Engineer: How does a binder cover exposed aromatic side chains while also satisfying the charged groups around them? That is the problem at this site on a 4'-phosphopantetheinyl transferase domain-containing protein from Pedobacter.

The target sequence is: MLGNDIVDLDLAKIQSNWRRKNYLDKIFTTEEQLLISSAKRPDEMVWLLWSMKESAYKIYNRKTGIRNFAPKSLNCTIYPNNDQIKGTVSIDNDTYFTKSDIQLQYIHTIAAPIYGKLEKIKVTIYQSPNHPGDYRSTKPGCVSHHGQYLALVY

The starting minibinder, 78 residues long, is: RRDEFTPEEFDYWSEELAGAAREVERSGSRAAIRRLERLAREFLRRLEGDSSGEFGLFRAFVQLDIAEDIIREAMARQ

This is the structural model for those sequences.
Amino acid sequence: MLGNDIVDLDLAKIQSNWRRKNYLDKIFTTEEQLLISSAKRPDEMVWLLWSMKESAYKIYNRKTGIRNFAPKSLNCTIYPNNDQIKGTVSIDNDTYFTKSDIQLQYIHTIAAPIYGKLEKIKVTIYQSPNHPGDYRSTKPGCVSHHGQYLALVY
Amino acid sequence: RRDEFTPEEFDYWSEELAGAAREVERSGSRAAIRRLERLAREFLRRLEGDSSGEFGLFRAFVQLDIAEDIIREAMARQ
């Protein structure tokens, strides 16, 4: 099972006021809020953590069939480096491993239940309107769409 | 799979919900509140019909939960 999430950063700024009172408290743990407030680019950290939770939730939801929404139960840990951000998302007794690609205009995160599988995941990102109309027929393990981006993982 | 969202459909609902929420925050009018409630209910119904598993339920549920807070806050000011 694979998870992914892509965030169009320009669209996210328009769609979401994450500085709204109680927004962070609904979604992020105290530790995650500290990561956001201490980051050089707090907006970027918000969407990075968001994409980690979303990617992991897609795997968790497919595994359990449960649609209960509890974003603070998805606990993120980040191990930043120069090129790609690696981390984990823990929920209940499950741990998902993540790898994130931070670009100027988007953040794309992939997740897997096994660390070794992250390195084998093939990523294809299309920018609208340049994607195949029948992209689902290629049977991707996960798909994410936001704004002008469509991301497939295999 | 007639019930699956297209990317364009999901963006439509997401943008309409966000726009309606901003209007409630700006005006606080009863008409704006009723519109946001209707859009939130419709978006939730559409999400329940989606069998694809491709779209982020996390994003949708956050938008709906924030919309509920915005409605509650605006109604408290009535």

Analyst: All structures and outcomes here are computed predictions, not measurements. Each trial is compared with the parent, meaning the best design so far.

Engineer: Should I prioritize I70E when choosing which binders to make?

Analyst: No, predicted binding falls. In the parent, Ile70 on helix 3 rests against target Arg20. Glutamate might seem a natural partner for arginine, but the variant has no reliable predicted pose, so lost nonpolar packing is only a possible cause.

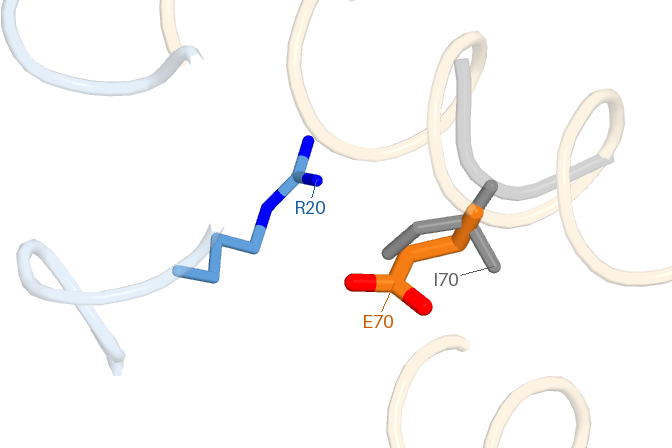
I70E beside target Arg20, with the old side chain gray, the new one orange and target residues blue. These views use one predicted model apiece and draw its polar contacts as dashes; the discussion ignores those that don't recur across predictions.

Engineer: Is binding better after S14K+R59Y+E73M, or not?

Analyst: Not better; it is predicted to be about the same. Lys14 on binder helix 1 gains a hydrogen bond to the backbone of target His145. On helix 3, Tyr59 still packs on target Trp50, but the salt bridges from positions 59 and 73 to target Asp5 and Arg20 disappear. Gains and losses may cancel.

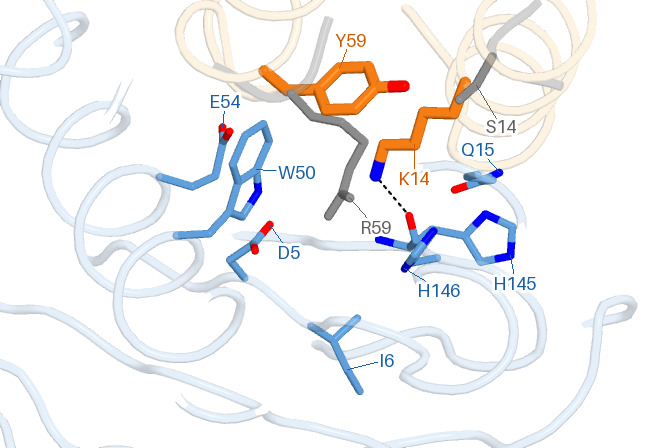
R59Y and S14K with target Asp5, Gln15, Trp50 and His145.

Engineer: I'm worried D69W might wreck binding. Should I be?

Analyst: Yes, binding is predicted to worsen. Asp69 on binder helix 3 forms a salt bridge with target Lys26. Tryptophan removes the charge and adds bulk. Either could matter, but the variant cannot be placed with confidence.

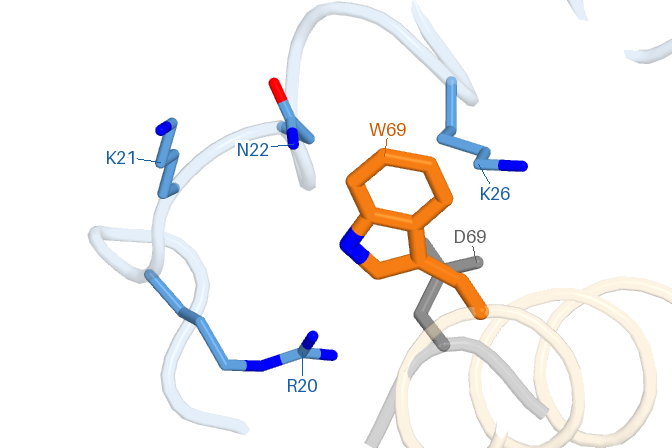
D69W with target Arg20, Lys21, Asn22 and Lys26.

Engineer: Assess whether E15R+E25L+L57W is likely to gain or lose affinity.

Analyst: It is expected to lose affinity. Trp57 on binder helix 3 keeps leucine's contact with target Tyr57 and also reaches target Arg67. On helix 1, position 15 only grazes target Gln15 either way, while Leu25 gives up the salt bridge to target Arg20. That loss is a plausible cause, though it is not isolated.

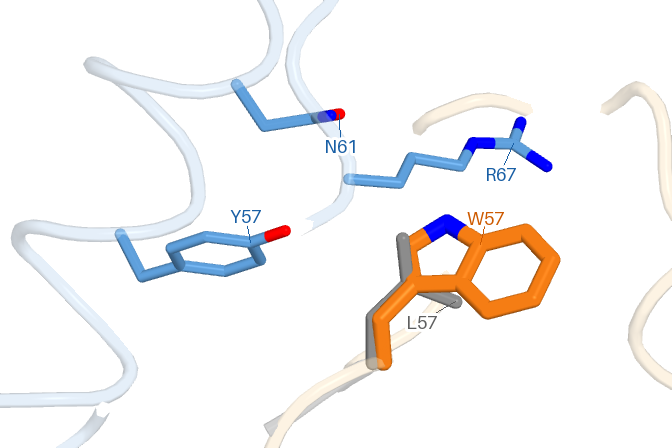
L57W with target Tyr57, Asn61 and Arg67.

Engineer: Does E25V+E48A+E73N deserve priority?

Analyst: No, modelled binding falls. In the parent, Glu48 on helix 2 only brushes target Arg67, but Glu25 and Glu73 both pair with target Arg20. Removing those acids may leave the arginine poorly compensated, although the new pose is too uncertain to say.

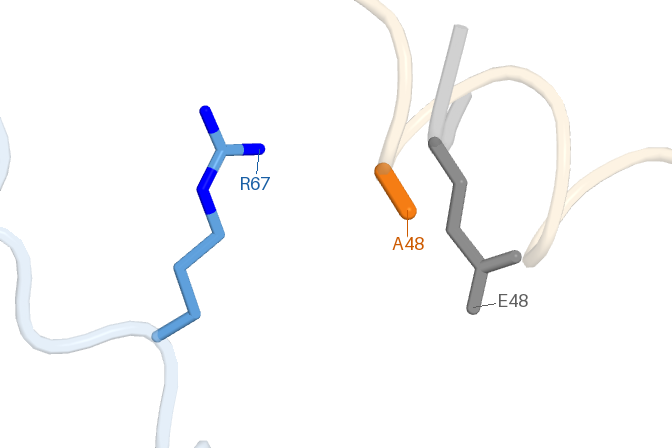
E48A beside target Arg67.

Engineer: Does F5Y+F61Y+D65R make binding better, or not?

Analyst: Not better; the prediction hardly moves. On binder helix 3, Tyr61 keeps the contact with target Phe69 and adds target Pro71, while Arg65 forfeits the salt bridge to target Lys26. Binder loop position 5 loses its backbone hydrogen bond to target Arg136. The added packing may offset these losses.

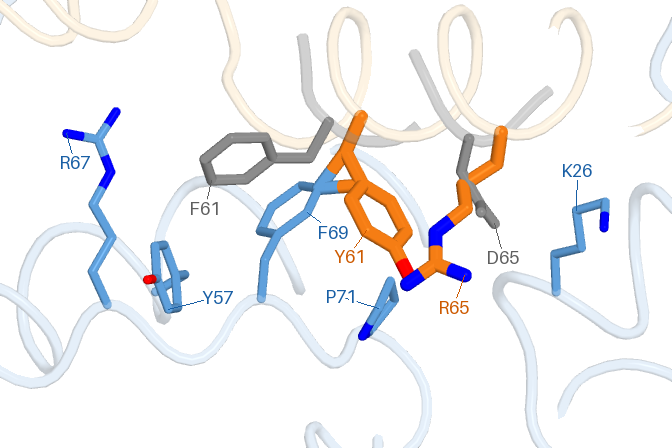
F61Y and D65R with target Lys26, Phe69 and Pro71.

Engineer: Should I worry about P7V?

Analyst: No, it is predicted to leave binding alone. Pro7 on binder helix 1 lies against target His145. Valine keeps that contact, adds a backbone hydrogen bond there and reaches target Tyr135. However, binder Glu54 loses packing on target Arg136 and Val143, so the mutation may merely redistribute contacts.

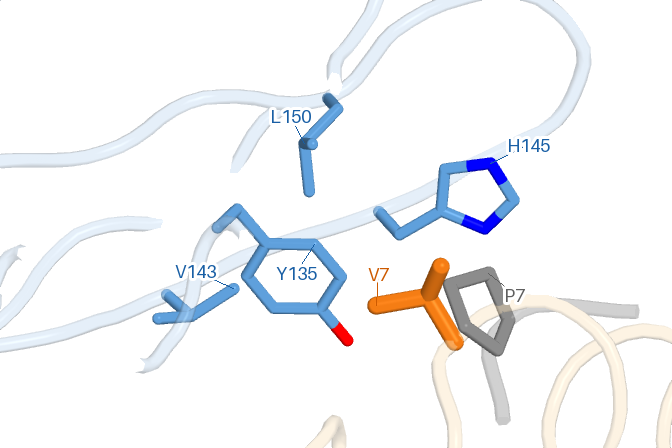
P7V with target Tyr135, Val143 and His145.

Engineer: Is E54Y likely to gain or lose affinity?

Analyst: Likely neither; predicted affinity holds. This binder loop residue gives up its salt bridge to target Arg136, but tyrosine packs on target Cys142 and Val143 and retains the backbone hydrogen bond to target Lys58. Packing apparently can stand in for the charge pair.

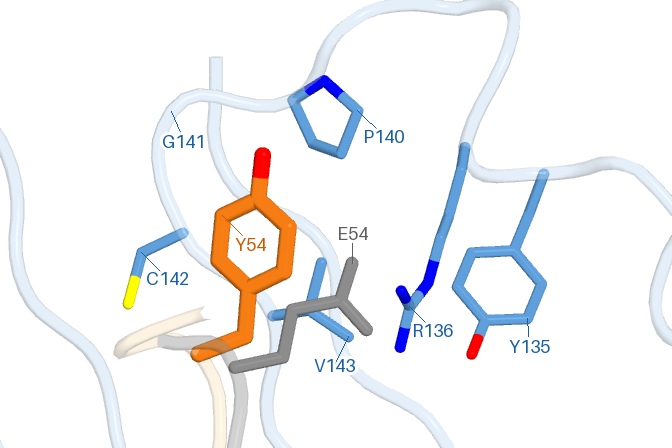
E54Y with target Arg136, Cys142 and Val143.

Engineer: Should G56A move up my list?

Analyst: No particular reason; computed binding is about the same. Gly56, in the binder loop before helix 3, scarcely meets target Glu54. Alanine only skims that residue and target Asp5, so its methyl group seems to add little.

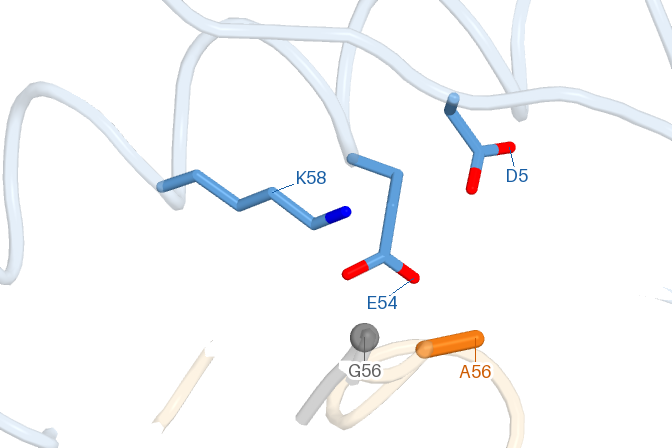
G56A with target Asp5, Glu54 and Lys58.

Engineer: Is binding better after G56D?

Analyst: Not better; essentially unchanged in the prediction. Aspartate packs against target Glu54 and brings negative charge close to both it and target Asp5. That would ordinarily be repulsive, and the contacts do not explain the tolerance.

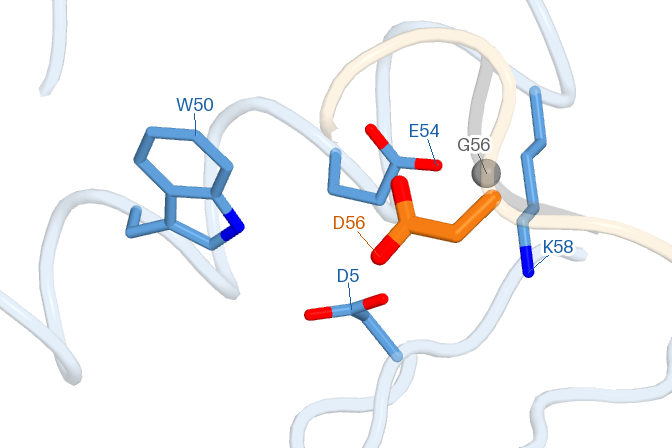
G56D with target Asp5, Trp50, Glu54 and Lys58.

Engineer: I'm concerned R59F could hurt binding. Should I be?

Analyst: No, modelled binding stays about level. Phenylalanine loses the salt bridge to target Asp5 and contact with target His146, but packs on target Trp50 and Gln15 and keeps the backbone hydrogen bond to target Glu54. As with tyrosine here, the positive charge appears dispensable when a ring supplies packing.

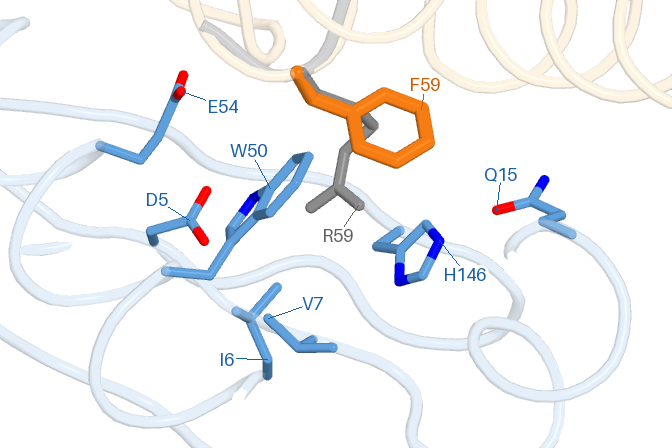
R59F with target Asp5, Gln15, Trp50, Glu54 and His146.

Engineer: Assess whether G56S+F58L+D65S gains or loses affinity.

Analyst: Probably neither, by the prediction. Phe58 on binder helix 3 sits in a pocket that includes target Trp50, Phe69 and Leu74; leucine here touches just target Lys53, Glu54 and Pro71. Binder Ser56 adds a hydrogen bond to target Glu54, and Ser65 replaces the salt bridge to target Lys26 with a hydrogen bond. A level result can conceal opposing effects.

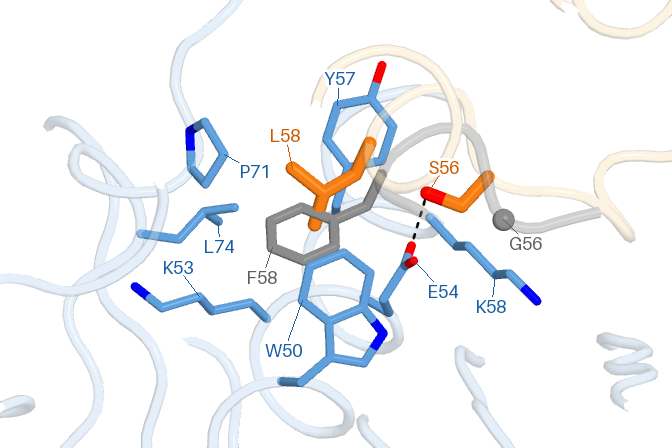
F58L and G56S with target Trp50, Lys53, Glu54 and Pro71.

Engineer: Should I prioritize F55I+F58L+I66T?

Analyst: No particular reason; expected binding is about the same. Binder Leu58 occupies the pocket and makes a backbone hydrogen bond to target Glu54. Meanwhile, binder loop position 55 loses its packing on target His145, and Thr66 on helix 3 gives up isoleucine's packing on target Arg20, Tyr23 and Lys26. The starting design is still the parent.

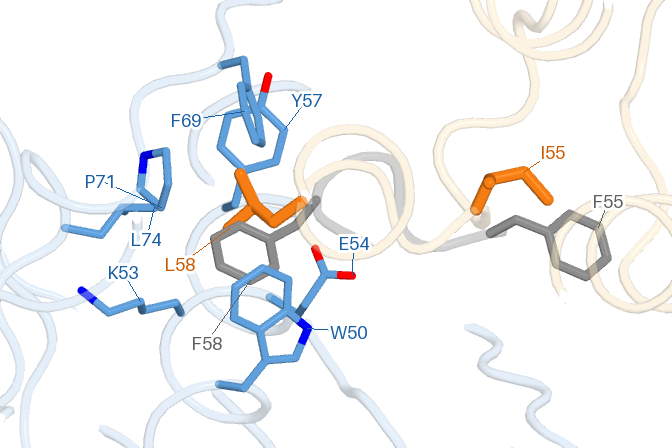
F58L and F55I with target Trp50, Glu54, Phe69 and Leu74.

Engineer: Is binding better with E4W+P7Q+D69Q, or not?

Analyst: Not better. It is predicted to be worse. Binder Gln7 gains a hydrogen bond to target His145, but loop position 4 loses its salt bridge to target Arg136, and position 69 its bridge to target Lys26. Together with D69W, this hints that the acid at 69 matters.

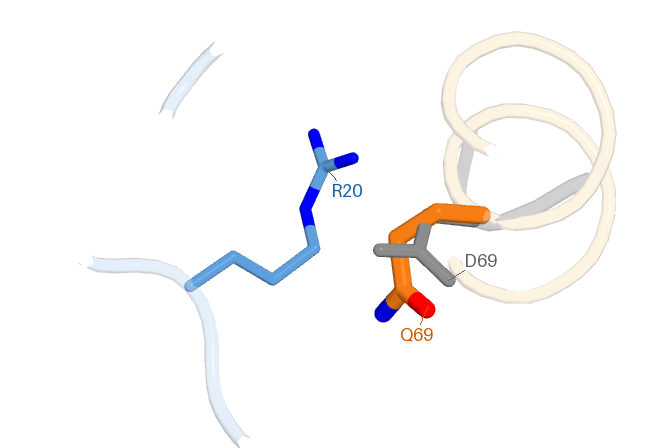
D69Q near target Arg20, with the old binder laid onto the new pose.

Engineer: I'm worried F58L alone might wreck binding. Should I be?

Analyst: No, it is predicted to enhance binding greatly, and this becomes the parent. Leucine keeps contact with target Trp50, Lys53, Glu54 and Phe69, drops target Ile27, Pro71 and Leu74, and adds target Tyr57 and a backbone hydrogen bond to target Glu54. Elsewhere, binder Asp11 bonds to the backbone of target Gly147, binder Ala18 meets target Gln15, and binder Leu57 meets target Phe69, though some other packing is lost.

The smaller side chain may let the whole binder seat better. Its companion mutations in the earlier trials presumably cancel that benefit.

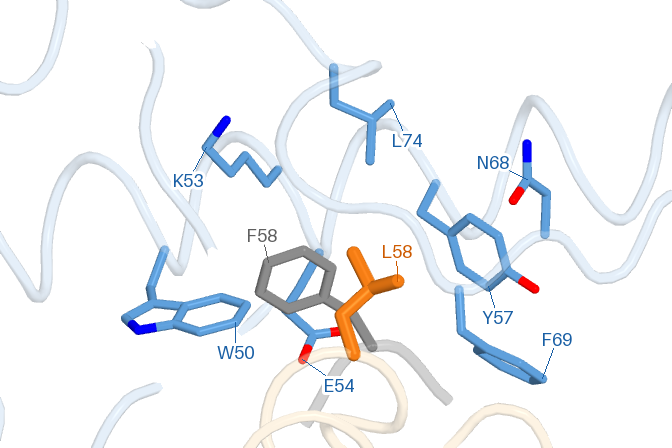
F58L with target Trp50, Lys53, Glu54, Tyr57 and Phe69.

Engineer: Is R22E+F61I+I70A likely to gain or lose affinity?

Analyst: It is expected to lose a great deal against the Leu58 parent. On binder helix 1, Glu22 lacks arginine's hydrogen bond to the backbone of target Ile14. Ile61 still touches target Phe69, but Ala70 no longer reaches target Arg20. The new contacts of binder Asp11 and Ala18 also vanish, suggesting that helix 1 sits less well. No single mutation can be blamed.

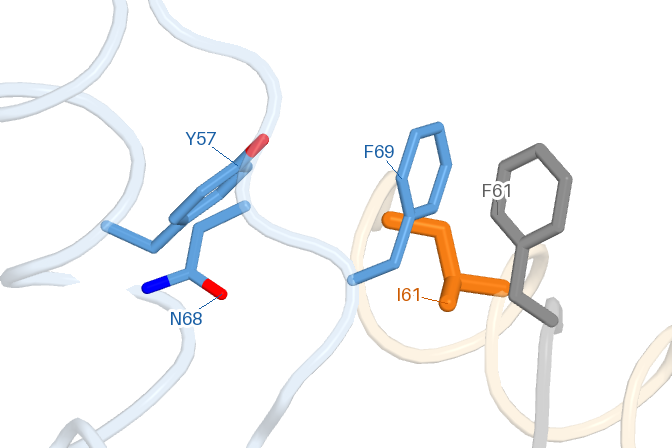
F61I with target Tyr57, Asn68 and Phe69.

Engineer: Would you prioritize E54A+D69E+E73L?

Analyst: No, predicted binding falls sharply, and no dependable pose emerges. In the parent, binder Glu54 hydrogen-bonds to target Tyr135 and pairs with target Arg136, while Asp69 and Glu73 pair with target Lys26 and Arg20. Removing two acids and lengthening the other may weaken separate anchors at once.

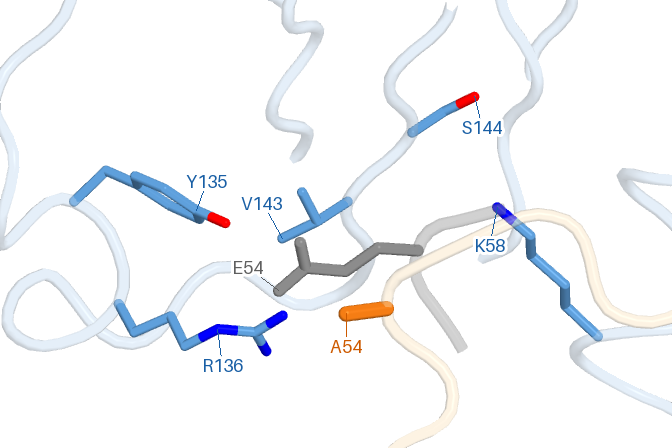
E54A with target Tyr135, Arg136 and Val143.

Engineer: Is binding better after F55H+R59Q+D65E, or not?

Analyst: No, it is computed to be far worse. Binder position 55 makes only glancing contact either way, and Glu65 preserves the salt bridge to target Lys26. Gln59 still touches target Trp50 but loses this parent's bridges to target Asp5 and Glu54. Binder Leu57 and Leu58 also lose packing on target Phe69 and Trp50, respectively. Since the starting design tolerates uncharged rings at 59, disturbed packing may matter as much as charge.

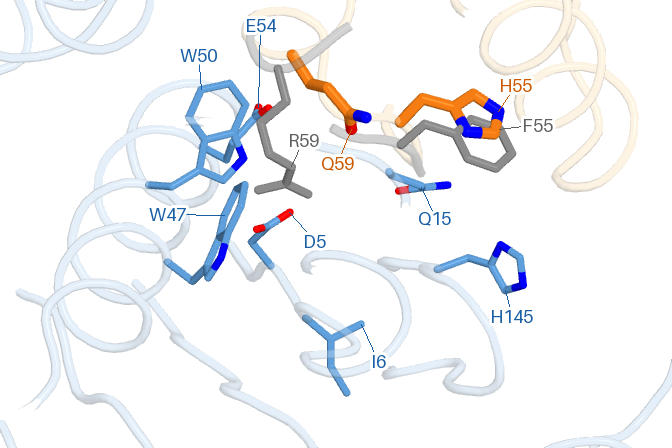
R59Q and F55H with target Asp5, Trp50, Glu54 and His145.

Engineer: Should I worry that L39I+D50S+F61M might harm binding?

Analyst: No, binding is predicted to improve, and all three mutations are carried forward. Position 39 on binder helix 2 has no lasting target contact before or after, and loop position 50 loses only a faint touch on target Arg67. Met61 packs on target Phe69, as phenylalanine does. Its flexibility might improve the fit, but the contacts do not explain the gain or assign the credit.

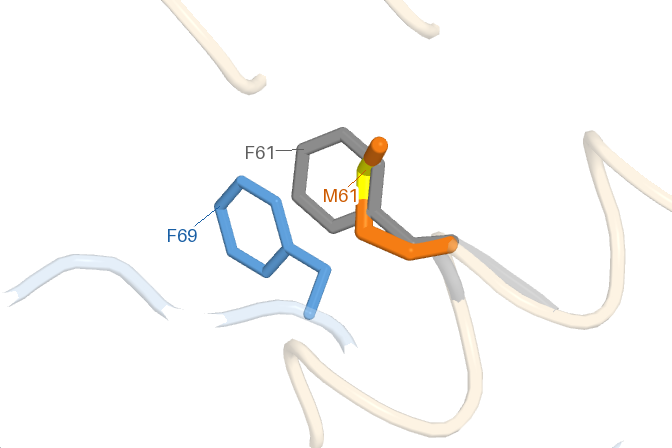
F61M beside target Phe69.

Engineer: Which design is best overall?

Analyst: The one carrying L39I+D50S+F58L+F61M, predicted to bind far better than the start. Its sequence is: RRDEFTPEEFDYWSEELAGAAREVERSGSRAAIRRLERIAREFLRRLEGSSSGEFGLLRAMVQLDIAEDIIREAMARQ

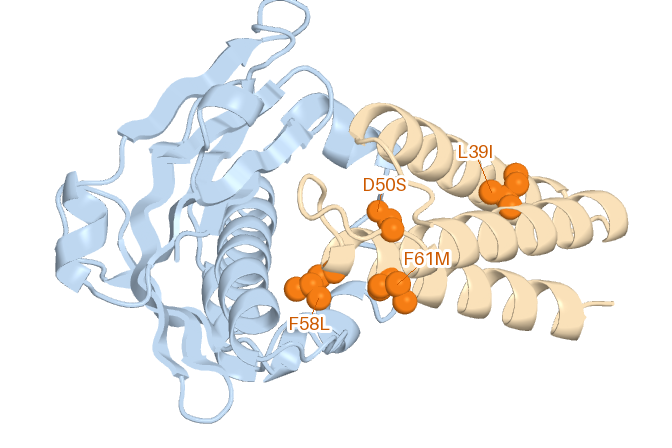
The final complex, with the target pale blue, the binder pale orange and side chains that differ from the start as orange spheres.

Engineer: What does this target want from a binder?

Analyst: The predictions favor a nonpolar center on helix 3, with binder Leu57, Leu58, Met61 and Val62 covering the patch around target Trp50, Tyr57 and Phe69. Leucine over phenylalanine at 58 is the only improvement isolated to one mutation. Binder Arg59 packs on target Trp50 and pairs with nearby acids; aromatic replacements are tolerated in the starting design, while the combination containing glutamine fares badly.

Around that center, they favor binder acids at 25 and 73 facing target Arg20 and at 69 facing target Lys26, with Ile66 and Ile70 packing alongside. Binder Glu54 engages target Tyr135 and Arg136, while Asp11 and Arg22 bond to the target backbone. Binder positions 56 and 65 appear more forgiving.

The predictions argue against replacing binder Ile70 with an acid, putting tryptophan at 69, or removing several outer acids together. They also give no reason to add bulk merely for more contacts, since the central pocket favors the smaller of the two side chains tried.